# Reading an antibody interface with a ribonuclease P protein

Our target was ribonuclease P protein component 2 from Methanococcus maripaludis.

Target sequence: MLKTLPPTLREKKRYVALEIIYEMELSQKDVISVVRNALLNYSGVLGCSRTNPWLIDYGHPYGILRISREEVDTLRSSLSLMGEHKKKPINIRIIGISNSVKHIREKFLHVPHEPYYKVIQKLKRKGPKK

Starting antibody Fv, numbered sequentially along each chain: VH: QVQLQESGPGLVKPSETLSLTCTVSGFSVTDDDLHWVRQAPGKGLEWLGVILDDGLTFYNTPFTSRLTISVDTSKNQFSLKLSSVTAADTAVYYCARNDDNNDFHWGQGTLVTVSS VL: EIVLTQSPDFQSVTPKEKVTITCRASQSVKVWLHWYQQKPDQSPKLLIKHASILVSGIPSRFSGSGSGTDFTLTINSLEAEDAATYYCQQDYGQVLTFGQGTKLEIK

Predicted structure:
Amino acid sequence: MLKTLPPTLREKKRYVALEIIYEMELSQKDVISVVRNALLNYSGVLGCSRTNPWLIDYGHPYGILRISREEVDTLRSSLSLMGEHKKKPINIRIIGISNSVKHIREKFLHVPHEPYYKVIQKLKRKGPKK
Amino acid sequence: QVQLQESGPGLVKPSETLSLTCTVSGFSVTDDDLHWVRQAPGKGLEWLGVILDDGLTFYNTPFTSRLTISVDTSKNQFSLKLSSVTAADTAVYYCARNDDNNDFHWGQGTLVTVSS
Amino acid sequence: EIVLTQSPDFQSVTPKEKVTITCRASQSVKVWLHWYQQKPDQSPKLLIKHASILVSGIPSRFSGSGSGTDFTLTINSLEAEDAATYYCQQDYGQVLTFGQGTKLEIK
Repeated sequence: MLKTLPPTLREKKRYVALEIIYEMELSQKDVISVVRNALLNYSGVLGCSRTNPWLIDYGHPYGILRISREEVDTLRSSLSLMGEHKKKPINIRIIGISNSVKHIREKFLHVPHEPYYKVIQKLKRKGPKK
Repeated sequence: QVQLQESGPGLVKPSETLSLTCTVSGFSVTDDDLHWVRQAPGKGLEWLGVILDDGLTFYNTPFTSRLTISVDTSKNQFSLKLSSVTAADTAVYYCARNDDNNDFHWGQGTLVTVSS
Repeated sequence: EIVLTQSPDFQSVTPKEKVTITCRASQSVKVWLHWYQQKPDQSPKLLIKHASILVSGIPSRFSGSGSGTDFTLTINSLEAEDAATYYCQQDYGQVLTFGQGTKLEIK
């Protein structure tokens, strides 16, 4: 008797490379808070729940946001309509979208086998050439 | 049917490392976010941490120096290591996953007692 | 650190009555507040997500409301099977915390 195995239901997520443009470095907590507030203001409670945003990697000024694949346009609209944080101008640009974190790291952040924050830590430790 | 099953020693001595494994079936450990939560006898729920599908971990603040969560994709398992345990670490330990709908699916839990 | 404080710690209630449980957050979590039910010797079960969204399969007598720092779980017309401990949980900072729990008994 052949059993139909359920396929792994992959590709229900989208990974979004973000560039945060703000007058100062935001913390990881601040970035996800800003994104979630933008989604709430645009799409309400149900839209936020459907979008299910998680900031999965962050090193100023770039981050990787994970969302439900159906909600890419919701995210674009939410971020486009957001203009300030703590009464200062802010812009969060989408610089890449993929169903693969590896692809986001390789193509848009150029860090193909490690999280972006680790690459940034290494660069900060090296500093300018002395 | 997706299932999660905790396993490990039920008794751990103080100052040693508590080590638990969650074996999953019906999905790959790389598919969803994987959590550890504990509950001391007669007490409330305490979130320990999560490992995301890309290996990034978030730990609850009191545990950042003692806790390691990791994945073994070849065995379809993820694990918890909690170092330097005391009697305060006696609890039922649950593994859990957060699915695509933001629903948490929980294992049945395993009691770990820290005692000499 | 976001602390969740529930009220009451314990409540004894007659069947068919309305029950209200509150959760207060030490700072705003917007709508990133969720409610769980845990019966004795069982794993927790998610009831309400994002303050007000009823999880599929949960009876309609359960509802949630609130935003920011003040949240309420309501059970309309309590049933005997609702005797359990209830927890609020937040994930606004991507570090999850639970309230201390509210134990609900049936008279």

Nothing was measured here: the structures and all effects on binding are a model's predictions.

## CDR-H2 and the loops around it

Let's begin with heavy D53T and light Q94Y. Heavy D53, in CDR-H2, hydrogen-bonded to target Y15. Light Q94, in CDR-L3, lay against target I32, W54 and L55 and hydrogen-bonded to the L55 backbone. This variant was predicted to bind far more weakly than the starting design, which remained the template, our best design so far. It had no reliable pose, and either substitution could have removed a useful hydrogen bond.

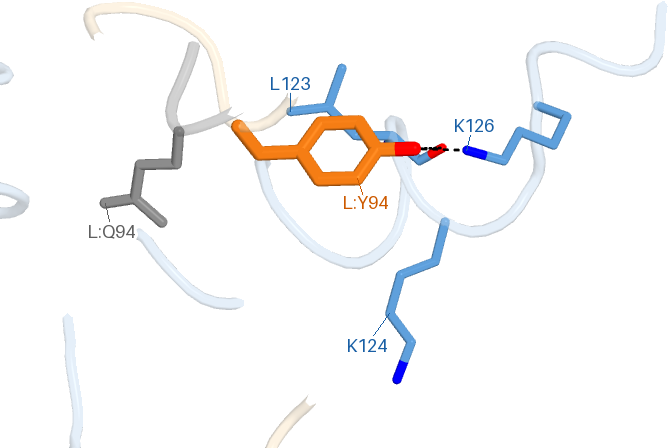
Light Q94Y, with the old binder overlaid on the new pose, the old side chain gray, the new one orange and target L123, K124 and K126 blue. Throughout, dashed lines are the polar contacts of just the one model drawn; the text goes by what most predictions agree on, which may be fewer bonds.

Next came heavy L56W/F58V, at CDR-H2 residues that rested on target I56 and W54, respectively. The result was a far poorer predicted binder. The pose shifted, with the tryptophan against target D57, V101, R105 and H113 to P115, and the valine only grazing the surface. Heavy L52 lost target W54 and I56, so the bulky ring may have pulled the loop off its hydrophobic footing.

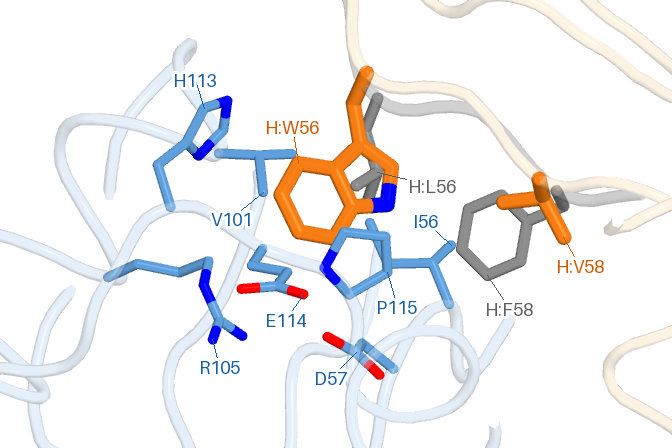
Heavy L56W/F58V near target I56, V101, R105 and P115, with the old binder overlaid on the new pose.

Heavy D53Y/N102T replaced the aspartate bonded to target Y15 and a CDR-H3 asparagine that hydrogen-bonded to target N52 and the S49 backbone. It was expected to be a weaker binder than the template. The tyrosine reached target Y15 and V101, while the threonine hardly met N52. The pose moved and CDR-L1 lost contacts, perhaps offsetting what the heavy chain gained.

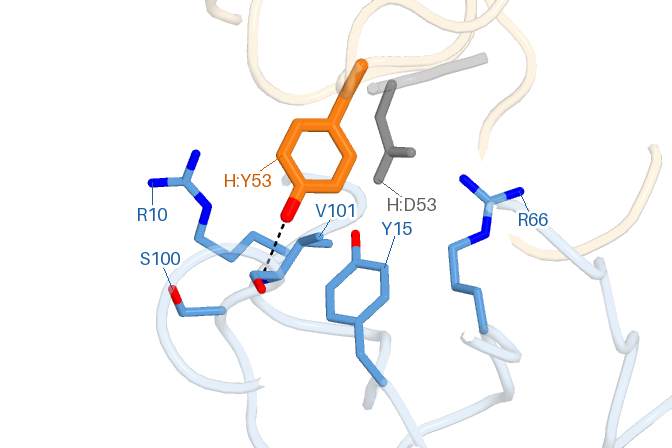
Heavy D53Y beside target Y15, R66 and V101.

Now consider heavy V50Y with light W32I. The valine just brushed target W54, and the CDR-L1 tryptophan lay against target R36 and C48. This pair was predicted to bind more weakly. The tyrosine engaged target W54, but heavy L52 and F58 lost it, and the isoleucine kept only target R36. Crowding in one place and lost surface in the other were both plausible causes.

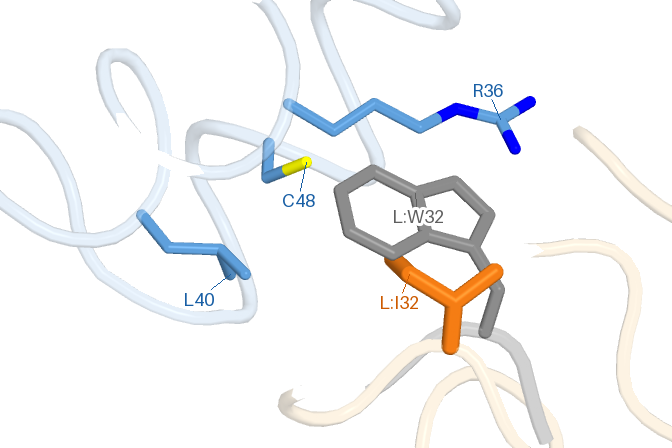
Light W32I with target R36, L40 and C48.

Heavy D31Y with light Q94M changed a CDR-H1 residue at the fringe of target R10, along with the glutamine bonded to the target L55 backbone. It was a much poorer predicted binder, with no dependable pose. Methionine is about as long as glutamine but lacks its amide, so I would suspect that hydrogen bond, without clearing the heavy substitution.

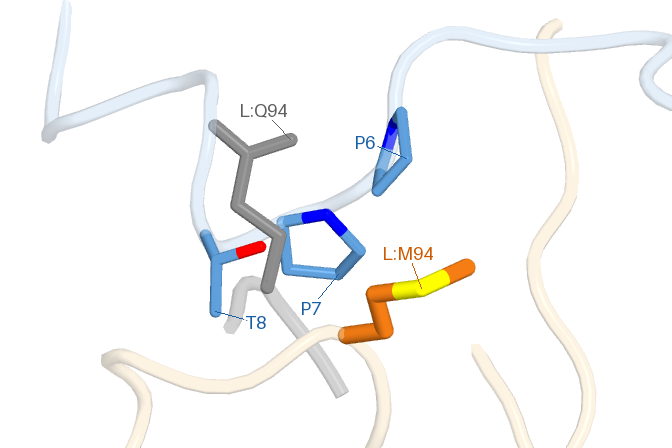
Light Q94M near target P6, P7 and T8, with the old binder overlaid on the new pose.

## Along CDR-L3

Light G93N put a side chain on a glycine that had only skimmed target R36. This variant was predicted to bind far more tightly, and it became the template. The asparagine settled against target K29. Across the interface, heavy D31 and D53 picked up target K13, although heavy L52 and F58 let go of target W54. The added contact probably helped, and replacing a flexible glycine may also have steadied the loop.

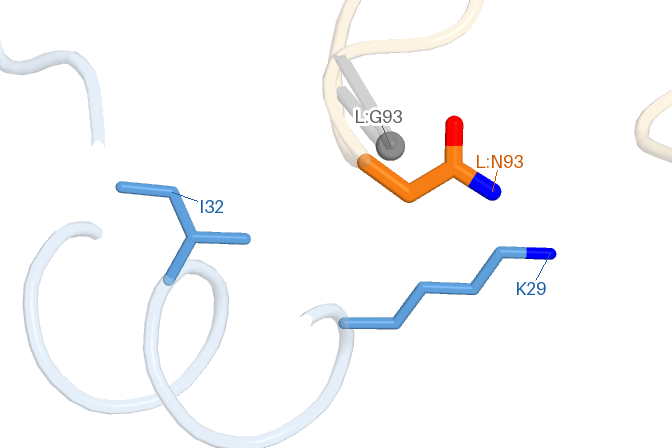
Light G93N beside target K29 and I32.

On that template came light Y92Q/Q94F. The tyrosine touched target S33 and bonded through its own backbone to target R36, while the glutamine still held the target L55 backbone. The variant was expected to be a far weaker binder and could not be placed with confidence. Phenylalanine cannot supply glutamine's hydrogen bond, though losing the tyrosine ring may have mattered too.

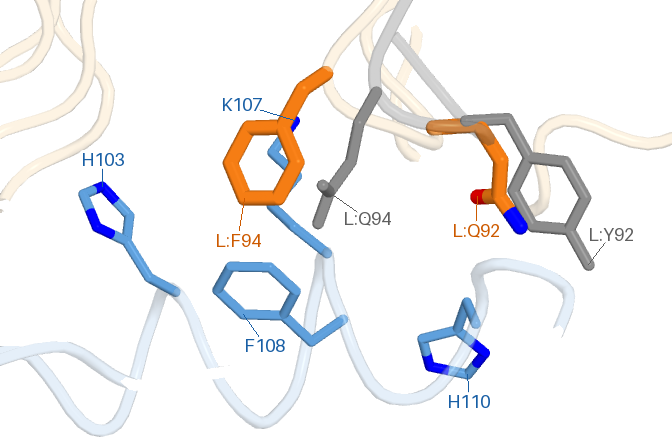
Light Y92Q/Q94F near target H103, K107, F108 and H110, with the old binder overlaid on the new pose.

What about light D91Y, where the aspartate's backbone hydrogen-bonded to target R36? Predicted binding was about the same, and the template stayed. The bond survived, as a backbone bond can when the side chain changes. The ring added contact with target R36 and W54, but losses around CDR-H2 may have cancelled the benefit.

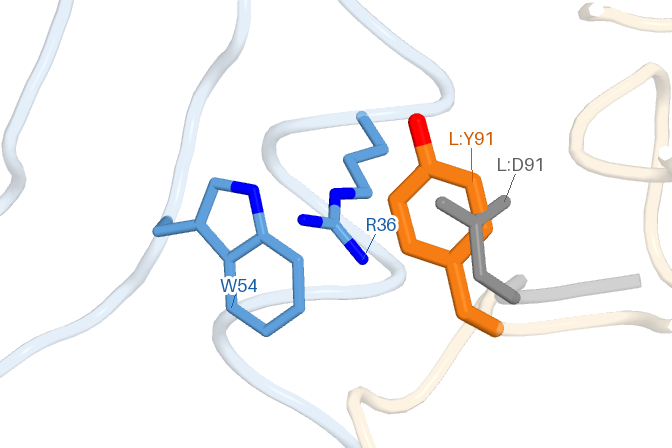
Light D91Y with target R36 and W54.

Light H50G/Q94R took away a CDR-L2 histidine that touched and hydrogen-bonded to target S49, plus the glutamine nestled among target I32, W54 and L55. It was predicted to bind far more weakly. With the pose uncertain, I can only suggest that a long, charged arginine suited that niche badly, or that glycine loosened CDR-L2.

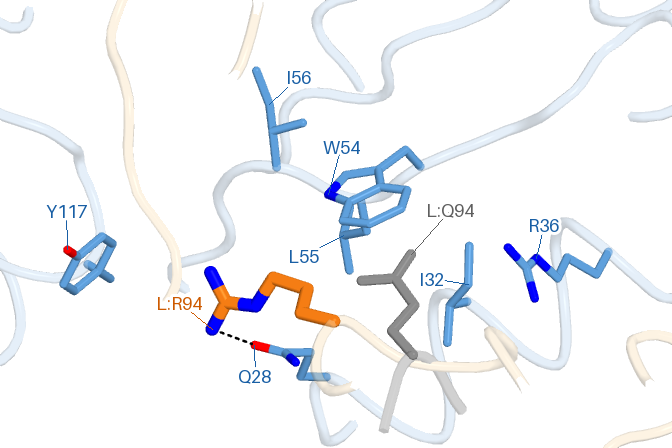
Light Q94R among target I32, R36, W54 and L55.

Light Q94E/L96M changed the same glutamine and a leucine that made slight contact with target W54. Here we got a far poorer predicted binder, without a trustworthy pose. Glutamate has nearly glutamine's shape but cannot donate a hydrogen bond to a backbone carbonyl. That suggested the amide itself mattered, although the methionine's effect was not separated out.

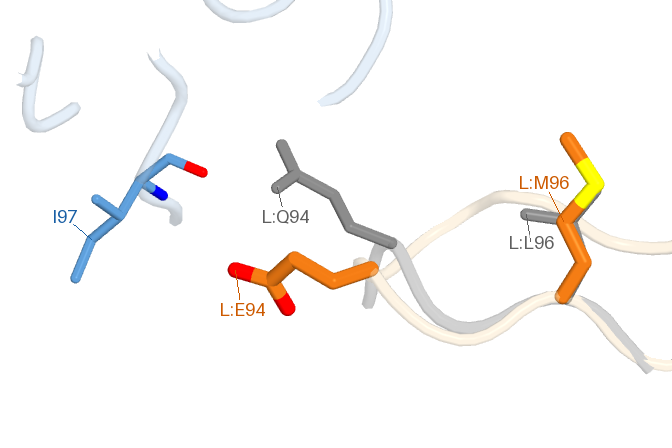
Light Q94E/L96M near target I97, with the old binder overlaid on the new pose.

## CDR-H3, CDR-L1 and heavy position 58

Heavy D100R reversed the charge of a CDR-H3 residue lying against target K12. It was expected to bind about as well as the template and was not kept. The arginine formed a salt bridge with target E70 and a hydrogen bond to the K12 backbone, but it also sat close to target R69. Attraction and repulsion may have roughly balanced.

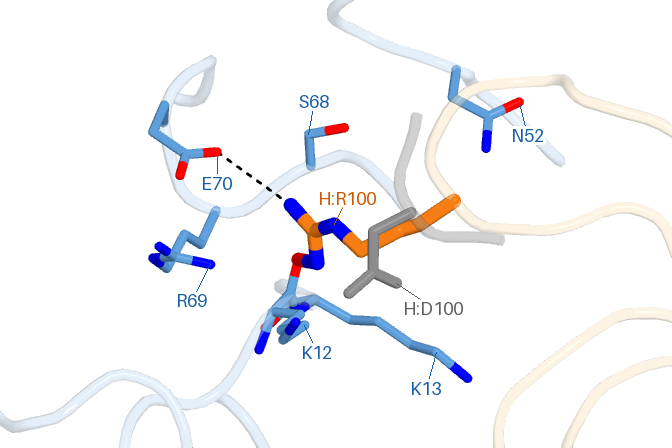
Heavy D100R with target K12, N52, R69 and E70.

Light W32H changed only the tryptophan, which in this template covered target R36, L40 and C48. The variant was predicted to bind much more weakly, and no reliable pose emerged. Histidine is smaller and more polar, and probably could not cover that helical surface. The earlier variant carrying isoleucine here fitted the same reading.

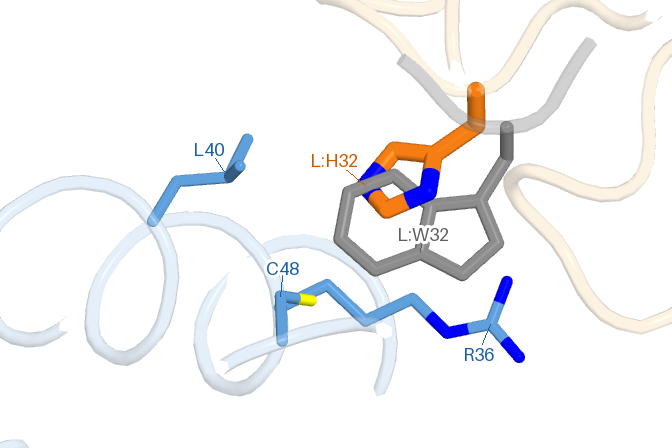
Light W32H facing target R36, L40 and C48.

Then came heavy F58M with light V31W. The phenylalanine now touched target Q28, and the CDR-L1 valine sat against target L40 and V45. This was a far poorer predicted binder, and its placement was uncertain. Tryptophan may have been too large for the valine's spot, but we cannot divide the blame.

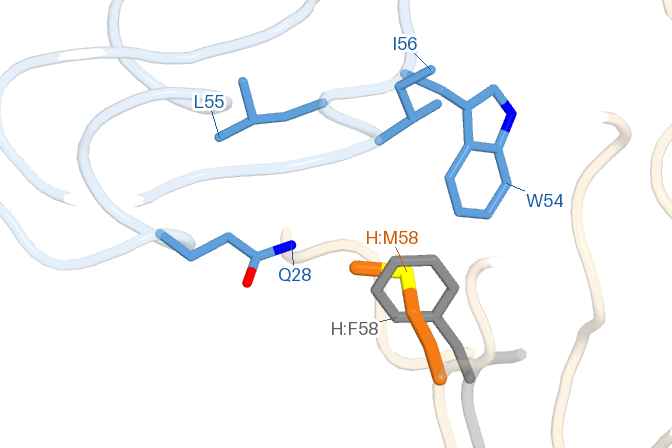
Heavy F58M near target Q28, W54, L55 and I56.

Heavy F58N/D100P replaced that same phenylalanine by target Q28 and the aspartate by target K12. Expected to be a stronger binder, it became the new template. The asparagine made no lasting contact, while the proline's backbone hydrogen-bonded to target N52, and heavy L52 regained target W54. Proline may have held CDR-H3 in a useful shape, though neither substitution was tried alone.

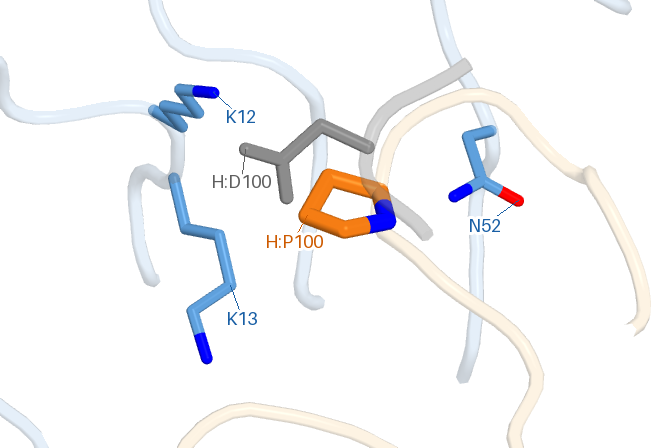
Heavy D100P with target K12, K13 and N52.

## Across the heavy and light loops

By now heavy D53 made salt bridges with target K13 and R66 as well as its hydrogen bond to Y15, and the next substitution was heavy D53W. Predicted binding hardly changed, so the aspartate stayed. The tryptophan lay against target Y15 and V101, and heavy D32 took up a salt bridge with target K13. New packing and a neighbouring acid apparently made up for the lost charge.

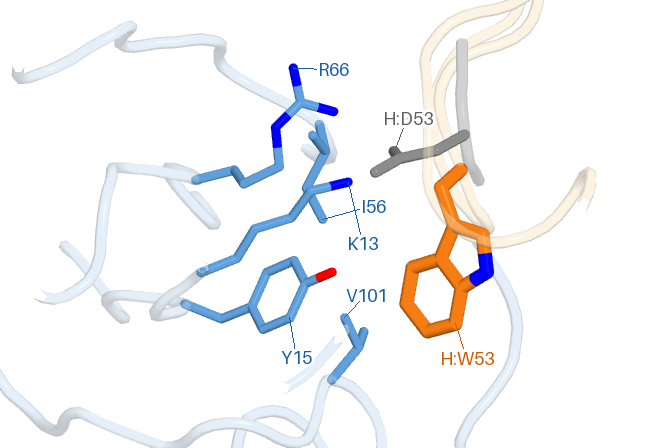
Heavy D53W among target K13, Y15, R66 and V101.

Heavy N102S with light N93L exchanged two asparagines. The heavy one hydrogen-bonded to target N52 and the S49 backbone, and the light one touched target K29. The variant was a slightly better predicted binder and took over as the template. Serine kept only the bond to target N52, while leucine reached both target K29 and S33. Broader contact along that helix might explain the small gain, but either substitution could have contributed.

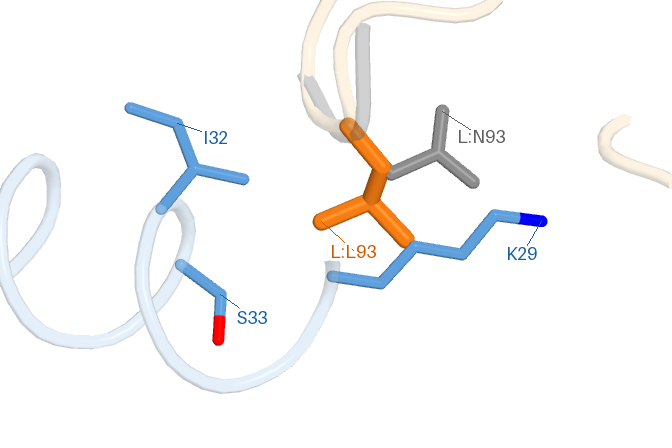
Light N93L beside target K29, I32 and S33.

Heavy S102Q with light Q94I then altered the serine bonded to target N52 and the glutamine bonded to the target L55 backbone. This pair was predicted to bind more weakly. Heavy Q102 recovered the bond to the target S49 backbone, but light I94 met target Q28 and K29 instead of I32, W54 and L55. Leaving that niche seemed the likelier cost.

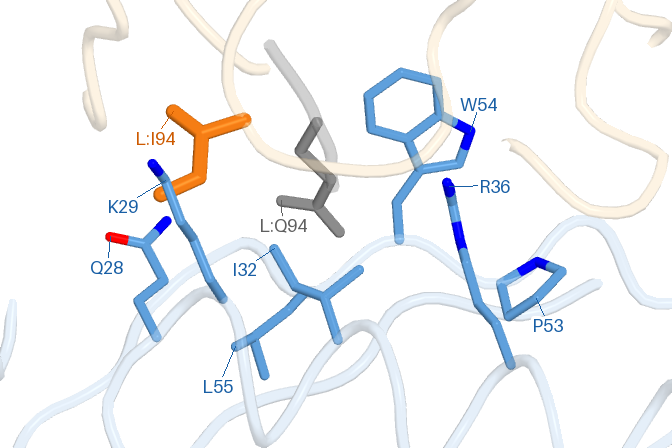
Light Q94I with target Q28, K29, I32, W54 and L55.

Heavy G55L with light D91F involved two residues that hydrogen-bonded through their backbones, to target Y117 and R36 respectively; the aspartate also touched target W54. The prediction was level with the template, which was retained. Both bonds persisted, and the leucine added contact with target I56, V101 and P115. The contacts did not explain why this brought no gain.

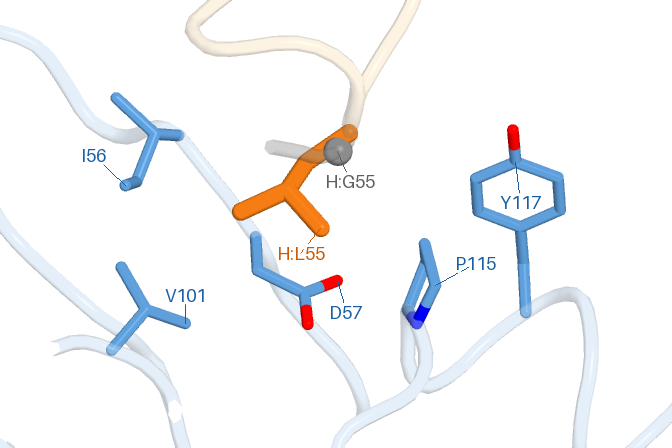
Heavy G55L near target I56, V101, P115 and Y117.

Heavy D53Q with light H50V replaced the aspartate engaging target K13, Y15 and R66 and the histidine bonded to target S49. It was an equally good predicted binder, near enough, and was not carried forward. Glutamine hydrogen-bonded to target Y15 and R66, and valine rested against target V45 and S49. Each position seemed to have traded one workable interaction for another.

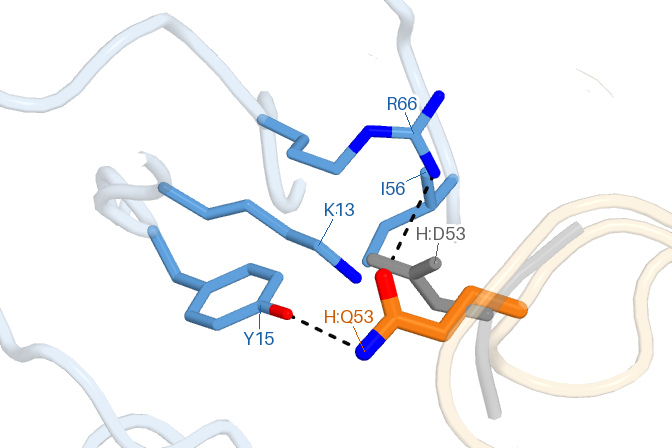
Heavy D53Q with target K13, Y15, I56 and R66.

## The interface as a whole

The best design overall carried heavy F58N/D100P/N102S and light G93L, the latter reached by way of asparagine. It was predicted to bind far more tightly than the starting antibody, with a confidently modelled interface.

Final sequence: VH: QVQLQESGPGLVKPSETLSLTCTVSGFSVTDDDLHWVRQAPGKGLEWLGVILDDGLTNYNTPFTSRLTISVDTSKNQFSLKLSSVTAADTAVYYCARNDPNSDFHWGQGTLVTVSS VL: EIVLTQSPDFQSVTPKEKVTITCRASQSVKVWLHWYQQKPDQSPKLLIKHASILVSGIPSRFSGSGSGTDFTLTINSLEAEDAATYYCQQDYLQVLTFGQGTKLEIK

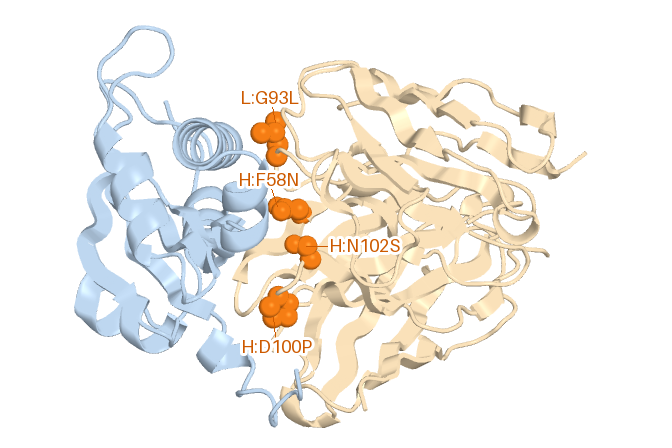
The whole final complex, with the target pale blue, the binder pale orange and the side chains that differ from the start as orange spheres.

So what did this target want? The predictions pointed mostly to the light chain. They favored a broad aromatic ring, light W32, over target R36 and C48, and an amide, light Q94, able to lie against target I32 and W54 while bonding to the L55 backbone. Every variant lacking that glutamine was a poorer predicted binder, although each carried a second substitution. At light 93 they favored a side chain reaching target K29, either asparagine or leucine, over glycine.

On the heavy chain, the favored design met target N52 with P100 and S102 and needed no aromatic ring at position 58, though these choices all arrived in paired substitutions. Heavy 53, facing target Y15, accepted aspartate, glutamine or tryptophan. Light 91, which bonded through its backbone, accepted aromatic rings without predicted gain.

The predictions argued against shrinking light W32 or replacing light Q94 and, less certainly, against tryptophan at light 31 or heavy 56. They favored keeping those light-chain anchors in place and making modest changes around them.